The starting design was a 93-residue minibinder that laid the face of its β-sheet against the strands and adjoining loops of Rpo8, a DNA-directed RNA polymerase subunit from Desulfurococcaceae.

Target sequence: MSIQLECVINGVEDLRMPKVYRVHASCGEVQLDVELHNEVIPKAMLTGKNMRVEVSREKEKCMQHYFCGQGYVVSVGKAGENQRVVISLHGFLVVLKTPSQLGLNPMDQVFIGADFE

Starting binder sequence: SNKIRYLLIAIKDPDGKLRKAVEEFLDEVDKNLEKYGAKSVDLRKLEDSLVISVMTTKPLEEMEELMREYLKDSLVKSGISEEEIKEKVSYFQ

Co-folded model of the target and the binder:
Amino acid sequence: MSIQLECVINGVEDLRMPKVYRVHASCGEVQLDVELHNEVIPKAMLTGKNMRVEVSREKEKCMQHYFCGQGYVVSVGKAGENQRVVISLHGFLVVLKTPSQLGLNPMDQVFIGADFE
Amino acid sequence: SNKIRYLLIAIKDPDGKLRKAVEEFLDEVDKNLEKYGAKSVDLRKLEDSLVISVMTTKPLEEMEELMREYLKDSLVKSGISEEEIKEKVSYFQ
Repeated sequence: MSIQLECVINGVEDLRMPKVYRVHASCGEVQLDVELHNEVIPKAMLTGKNMRVEVSREKEKCMQHYFCGQGYVVSVGKAGENQRVVISLHGFLVVLKTPSQLGLNPMDQVFIGADFE
Repeated sequence: SNKIRYLLIAIKDPDGKLRKAVEEFLDEVDKNLEKYGAKSVDLRKLEDSLVISVMTTKPLEEMEELMREYLKDSLVKSGISEEEIKEKVSYFQ
């Protein structure tokens, strides 16, 4: 299974952790937050405001992207009418809020691929 | 070792009653990072939960043992039972 998101970056905020920032993005009906390290993805790469994200169970699909993070699902909950999925990439959070059911369960291994324009 | 590691702590909080106690704990940790074995901490507030990220150079097993005790002690001081803490708080390496 592969979830492909075409996203527009709405904001970027610094976190308390040094060199870590959070991207807020809209991907159609999906709201996406991604935490990234400036040494891995410099903020300057976000100036084009477009981001493509793929959530998959396949490492090889993820490896085709500029960024590939291996992670696992921490929780699946609700945000109003939306499903909220929290994914950890070795401590960096990816949060998806979507009206769809993604078929993801806690402790599932997933891969987050990302490209920036 | 100078290797950076991140411990996650997820806290179920569907009614928002734990937010203030957790925020107070993190303010204390942030002011006293060495005491808590941390390099940095951050909080993500979600609709029905809270997620703490602890940045550390300690082995994650050791960091988790420290945080289990410190967070428990802080939440108990705020009037939250140990039973509720055990039910609502989860640790992820």

All structures and binding effects described here were computed, and none was measured.

Binder residues Tyr6, Leu8 and Val51 covered a nonpolar patch formed by the target's Gly91, Phe92 and Leu93. On one side, the binder's Ser40, Asp42 and Met55 met the target loop running from Leu15 to Pro18. On another, its Glu47 and Asp48 paired with target Lys97 and Arg84, while its C-terminus rested against target Tyr72 and Val74. This design served as the current lead until a mutant outranked it.

As a result of Met55Phe, predicted affinity decreased. Met55, on the binder's third strand, had lain against target Met17 and Pro18. The phenylalanine mutant could not be placed reliably, so it remained only a possibility that a rigid ring fitted this loop less well than a flexible chain.

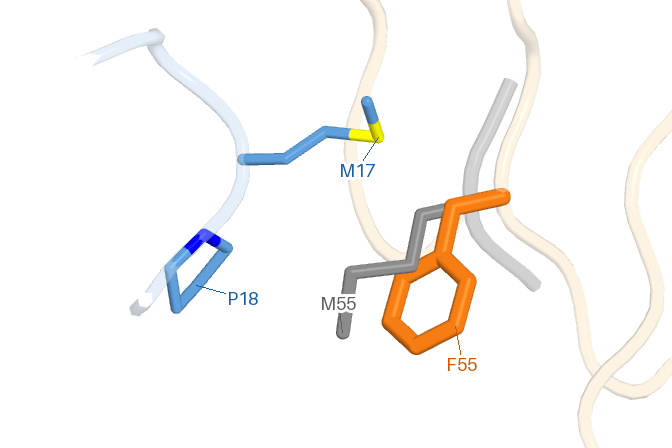
Met55Phe beside target Met17 and Pro18, with the old side chain in gray, the new one in orange and target residues in blue. The close-ups each come from a single predicted structure, whose polar contacts are dashed; the discussion ignores those that don't recur across predictions.

When binding was modelled for Val51Lys, the result was a loss relative to the current lead. The valine, also on the third strand, had made a hydrophobic contact with target Leu93. No dependable arrangement emerged for the mutant, but a charged group would presumably be costly to bury there.

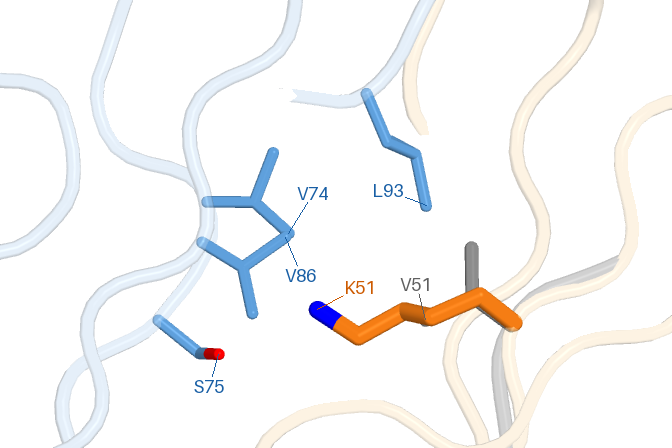
Val51Lys, superimposed on the earlier design's pose, with target Val74, Ser75, Val86 and Leu93.

Per the model, Tyr6Ile probably enhanced recognition of the target, and the edit was carried forward. From the first strand, tyrosine had touched target Met17, Gly91 and Phe92, and isoleucine retained the latter two. Elsewhere, binder Glu47 gained a salt bridge to target Arg84 and binder Phe92 reached target Met107, although salt bridges to target Arg16 and Glu35 disappeared. A compact aliphatic group may have let the sheet settle more comfortably.

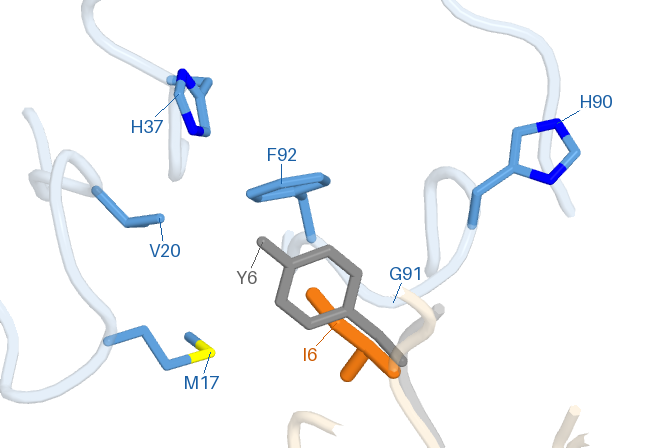
Tyr6Ile among target residues including Met17, Gly91 and Phe92.

All told, the Asp42Tyr mutant was predicted to bind far more weakly. In the current lead, this second-strand aspartate formed a salt bridge with target Arg22. Tyrosine offered a hydrogen bond instead and lay against target Leu15, Arg16 and Met17, while the neighbouring binder Arg44 switched from target Asp33 to Glu35. The added packing apparently could not repay the lost charge and extra bulk.

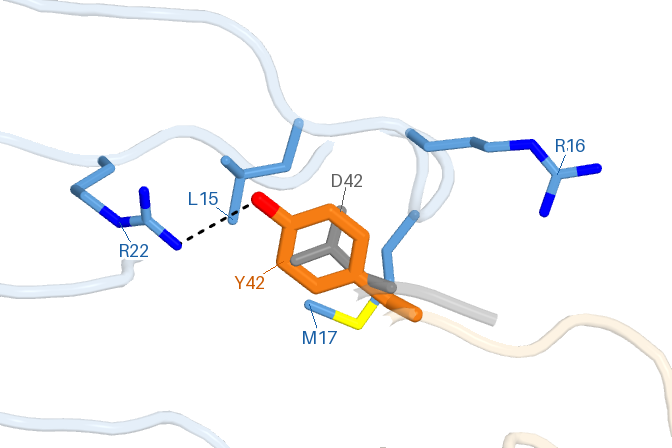
Asp42Tyr with target Leu15, Arg16, Met17 and Arg22.

With Met55Lys, computed affinity fell sharply. The methionine had been touching target Met17, and the mutant yielded no trustworthy bound structure. Since lysine is also long and flexible, flexibility alone seemed insufficient here, and methionine's nonpolar character probably mattered too.

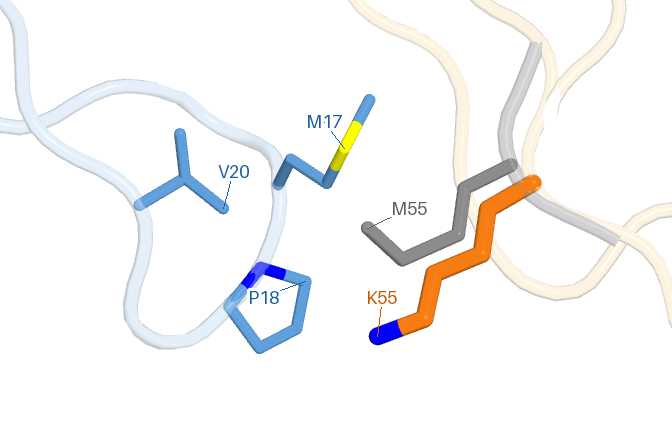
Met55Lys near target Met17, Pro18 and Val20.

For Ser49Glu, modelled binding showed a large gain over the current lead, and the edit was retained. The third-strand serine had hydrogen-bonded to target Arg84. Glutamate formed a salt bridge with that arginine and reached target Ser75 with a hydrogen bond, suggesting that both its charge and its length were useful. Binder Asp42 meanwhile exchanged its bridge to target Arg22 for contacts with target Arg16 and the Met17 backbone.

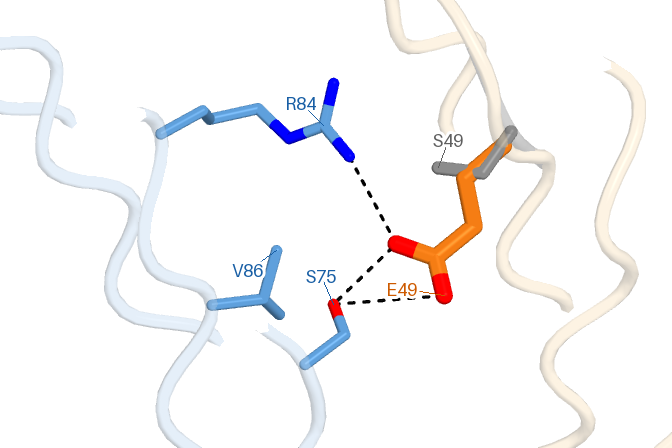
Ser49Glu with target Ser75, Arg84 and Val86.

According to the calculation, Ala10Met probably left recognition intact. The first-strand alanine had only grazed target Val74, whereas methionine packed against it. Binder Phe92 lost its contact with target Met107, however, which may have cancelled any benefit. Alanine was kept.

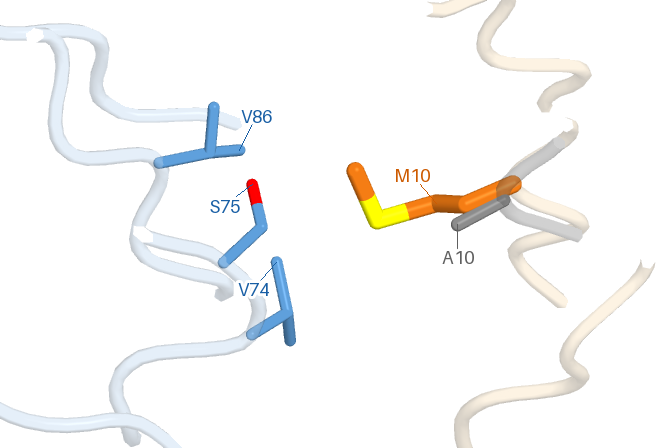
Ala10Met facing target Val74, Ser75 and Val86.

Overall, the Phe92Met mutant was expected to bind more weakly. On the binder's fourth strand, the phenyl ring had spanned target Tyr72, Val74 and Met107, of which methionine kept only Val74. Binder Ile6, which touched target Met17 in the current lead, lost that contact, and binder Asp42 turned from the same loop back to target Arg22. The cost may therefore have been spread across the interface.

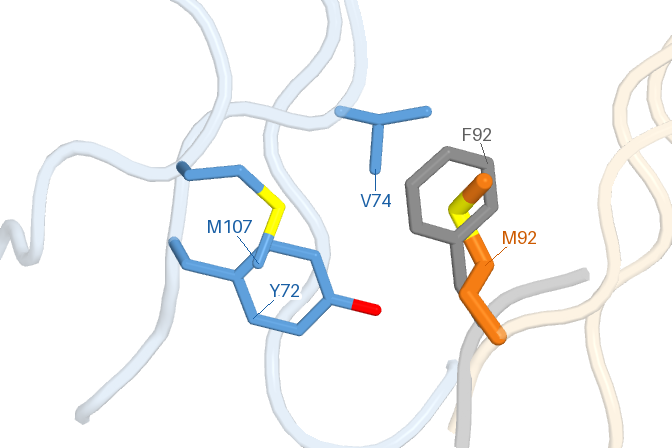
Binder edit Phe92Met with target Tyr72, Val74 and Met107.

Following Asp48Arg, predicted affinity dropped steeply. The aspartate, in a binder loop, had formed a salt bridge with target Arg84, while arginine merely brushed target Lys78. The bridge from binder Glu47 to Arg84 also vanished. Reversing the charge beside these basic target residues plausibly turned attraction into repulsion.

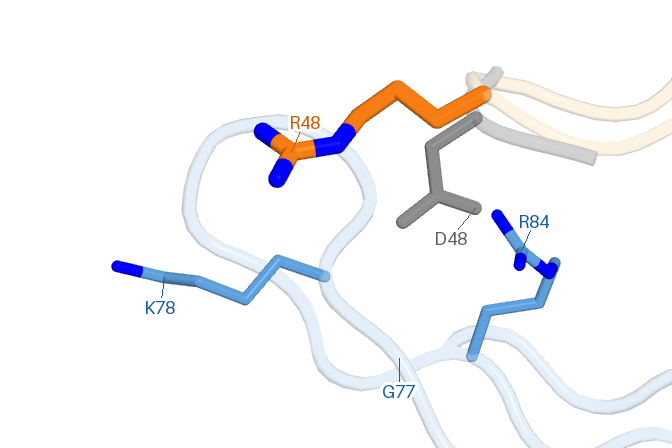
Asp48Arg near target Gly77, Lys78 and Arg84.

Binding computed for Arg44Leu came out ahead of the current lead, so this edit joined Tyr6Ile + Ser49Glu. The second-strand arginine had paired with target Asp33, but it also pressed against the positively charged target Arg22. Leucine gave up the salt bridge and settled on target Leu93, and binder Asp30 came into contact with target Arg16. Relief of repulsion, together with hydrophobic packing, probably outweighed the lost ion pair.

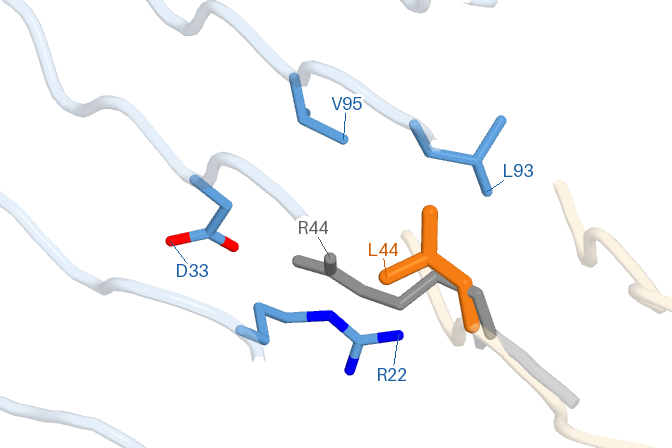
Arg44Leu with target Arg22, Asp33, Leu93 and Val95.

The model indicated that Leu46Phe probably impaired recognition. This second-strand leucine had rested on target Arg84 and Val95, and phenylalanine extended the contact to target Val86 and Lys97. Yet binder Leu44 came away from target Leu93, and binder Asp30 from target Arg16. The larger ring seemed to win its contacts at the expense of others.

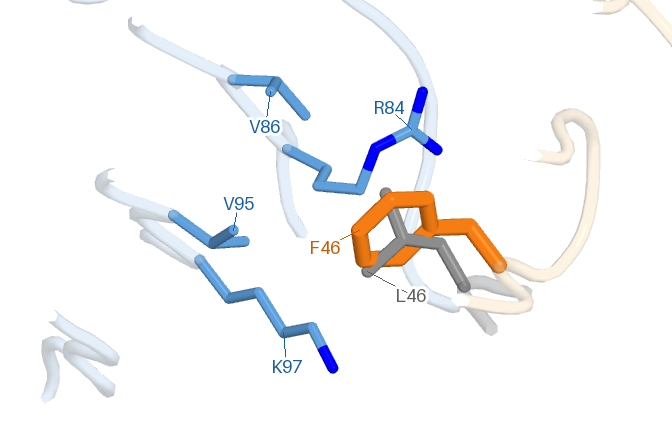
Leu46Phe among target Arg84, Val86, Val95 and Lys97.

On balance, the Ile6Phe mutant bound less strongly in the prediction. Isoleucine had touched target Met17, Gly91 and Phe92, but the ring missed target Phe92, and binder Leu8 and Met55 lost their respective contacts with target Gly91 and Pro18. As tyrosine had also ranked below isoleucine, aromatic bulk was a likelier problem than the tyrosine hydroxyl.

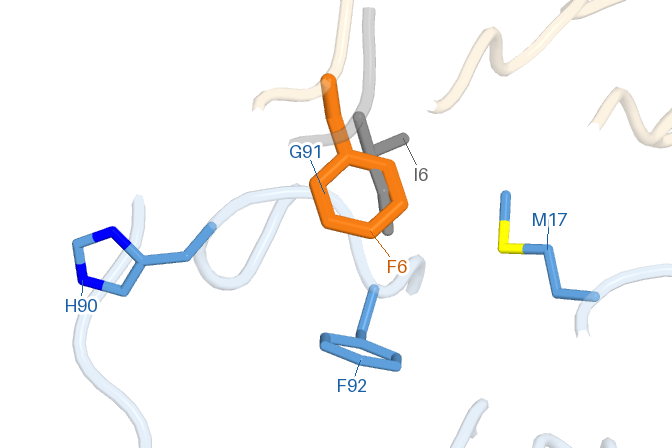
Ile6Phe with target Met17, His90, Gly91 and Phe92.

After Gln93Arg, computed affinity held about level, and the edit was not adopted. The binder's terminal residue hydrogen-bonded to target Tyr72 through its backbone in both versions, which would explain why the side chain made little difference.

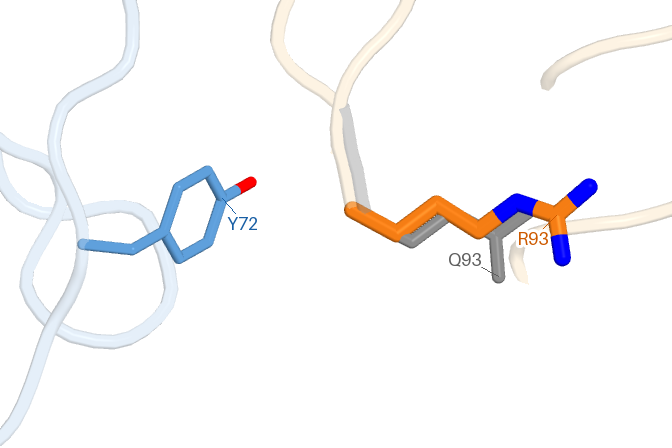
Gln93Arg beside target Tyr72.

Modelled binding for Leu46Ile fell short of the current lead. Both isomers touched target Arg84 and Val95, and binder Leu44 added a contact with target Arg22, so the contacts did not explain the loss. Taken with the phenylalanine result, it suggested a preference for leucine's particular shape.

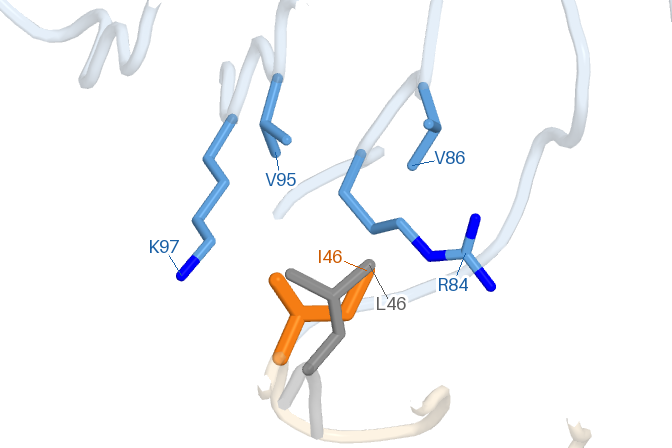
Leu46Ile with target Arg84, Val86, Val95 and Lys97.

Per the model, Phe92His probably left recognition much as it was, and phenylalanine stayed in the binder. Like methionine, histidine kept target Val74 while losing Tyr72 and Met107, so those losses alone could not account for the methionine result. A flat ring may have been what counted, or a new hydrogen bond from the backbone of binder Gln93 to target Ser88 may have compensated.

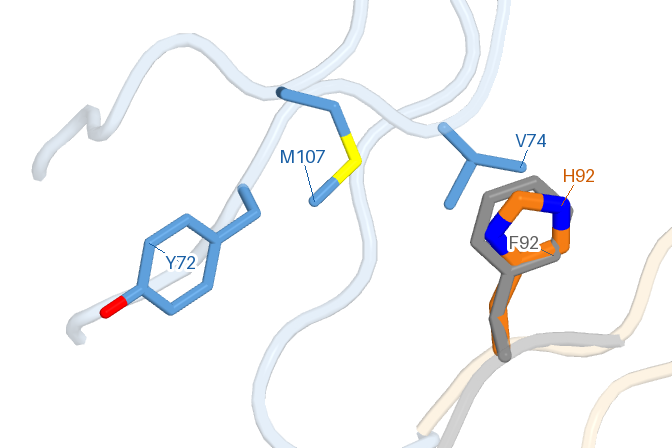
Binder edit Phe92His beside target Tyr72, Val74 and Met107.

All told, the Ser40Asp mutant was expected to bind much more weakly. The second-strand serine had made only glancing contact with target Arg16, Met17 and Pro18. Aspartate pressed against the first two, while binder Asp42 lost its hydrogen bond to the target Met17 backbone and paired with target Arg22, close to the like charge of target Glu35. A larger, charged group here probably disturbed the fit along the loop.

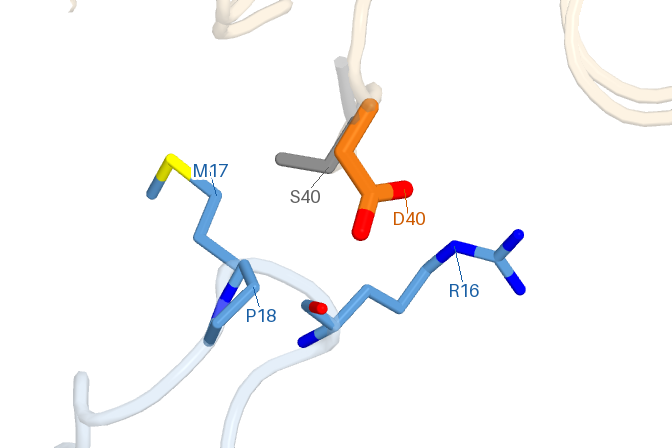
Ser40Asp alongside target Arg16, Met17 and Pro18.

As a result of Asp48Tyr, predicted affinity decreased greatly. In the current lead, the aspartate both bridged to target Arg84 and hydrogen-bonded to the backbone of target Lys78. Tyrosine replaced these interactions with packing against target Ala79, the binder shifted, and its Glu47 parted from target Lys97. Because a neutral residue had now fared badly as well as a positive one, loss of the short carboxylate was the simplest shared explanation.

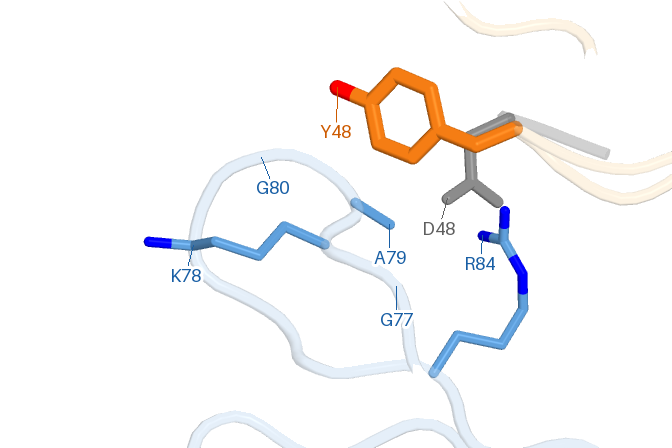
Asp48Tyr with target Gly77, Lys78, Ala79, Gly80 and Arg84.

The best design overall was Tyr6Ile + Arg44Leu + Ser49Glu, which ranked far above the start in predicted binding and had a confidently modelled interface.

Final binder sequence: SNKIRILLIAIKDPDGKLRKAVEEFLDEVDKNLEKYGAKSVDLLKLEDELVISVMTTKPLEEMEELMREYLKDSLVKSGISEEEIKEKVSYFQ

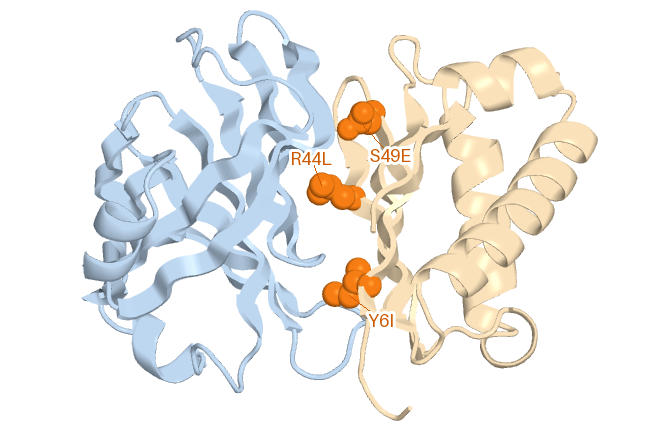
The final complex, with the target in pale blue, the binder in pale orange and the side chains of Tyr6Ile + Arg44Leu + Ser49Glu as orange spheres.

For this face of Rpo8, the predictions favored an aliphatic centre with an acidic edge. In the centre, binder Ile6, Leu8, Leu44 and Val51 covered the target's Gly91 to Leu93 stretch, flanked by binder Leu46 on target Val95 and binder Met55 on target Met17 and Pro18. At the edge, binder Asp48 and Glu49 converged on target Arg84, with binder Glu47 facing target Lys97. Along the target's Arg16 loop, the preferred binder residues were a small serine at position 40 and an aspartate at 42. Binder position 92 accepted phenylalanine or histidine over target Val74, and positions 10 and 93 tolerated the replacements tried.

The predictions disfavored aromatic bulk at binder positions 6, 42, 46, 48 and 55, positive charge at 44, 48, 51 and 55, aspartate at 40, isoleucine at 46 and methionine at 92. They rewarded side chains that matched the local charge and shape more than those that simply touched more of the target.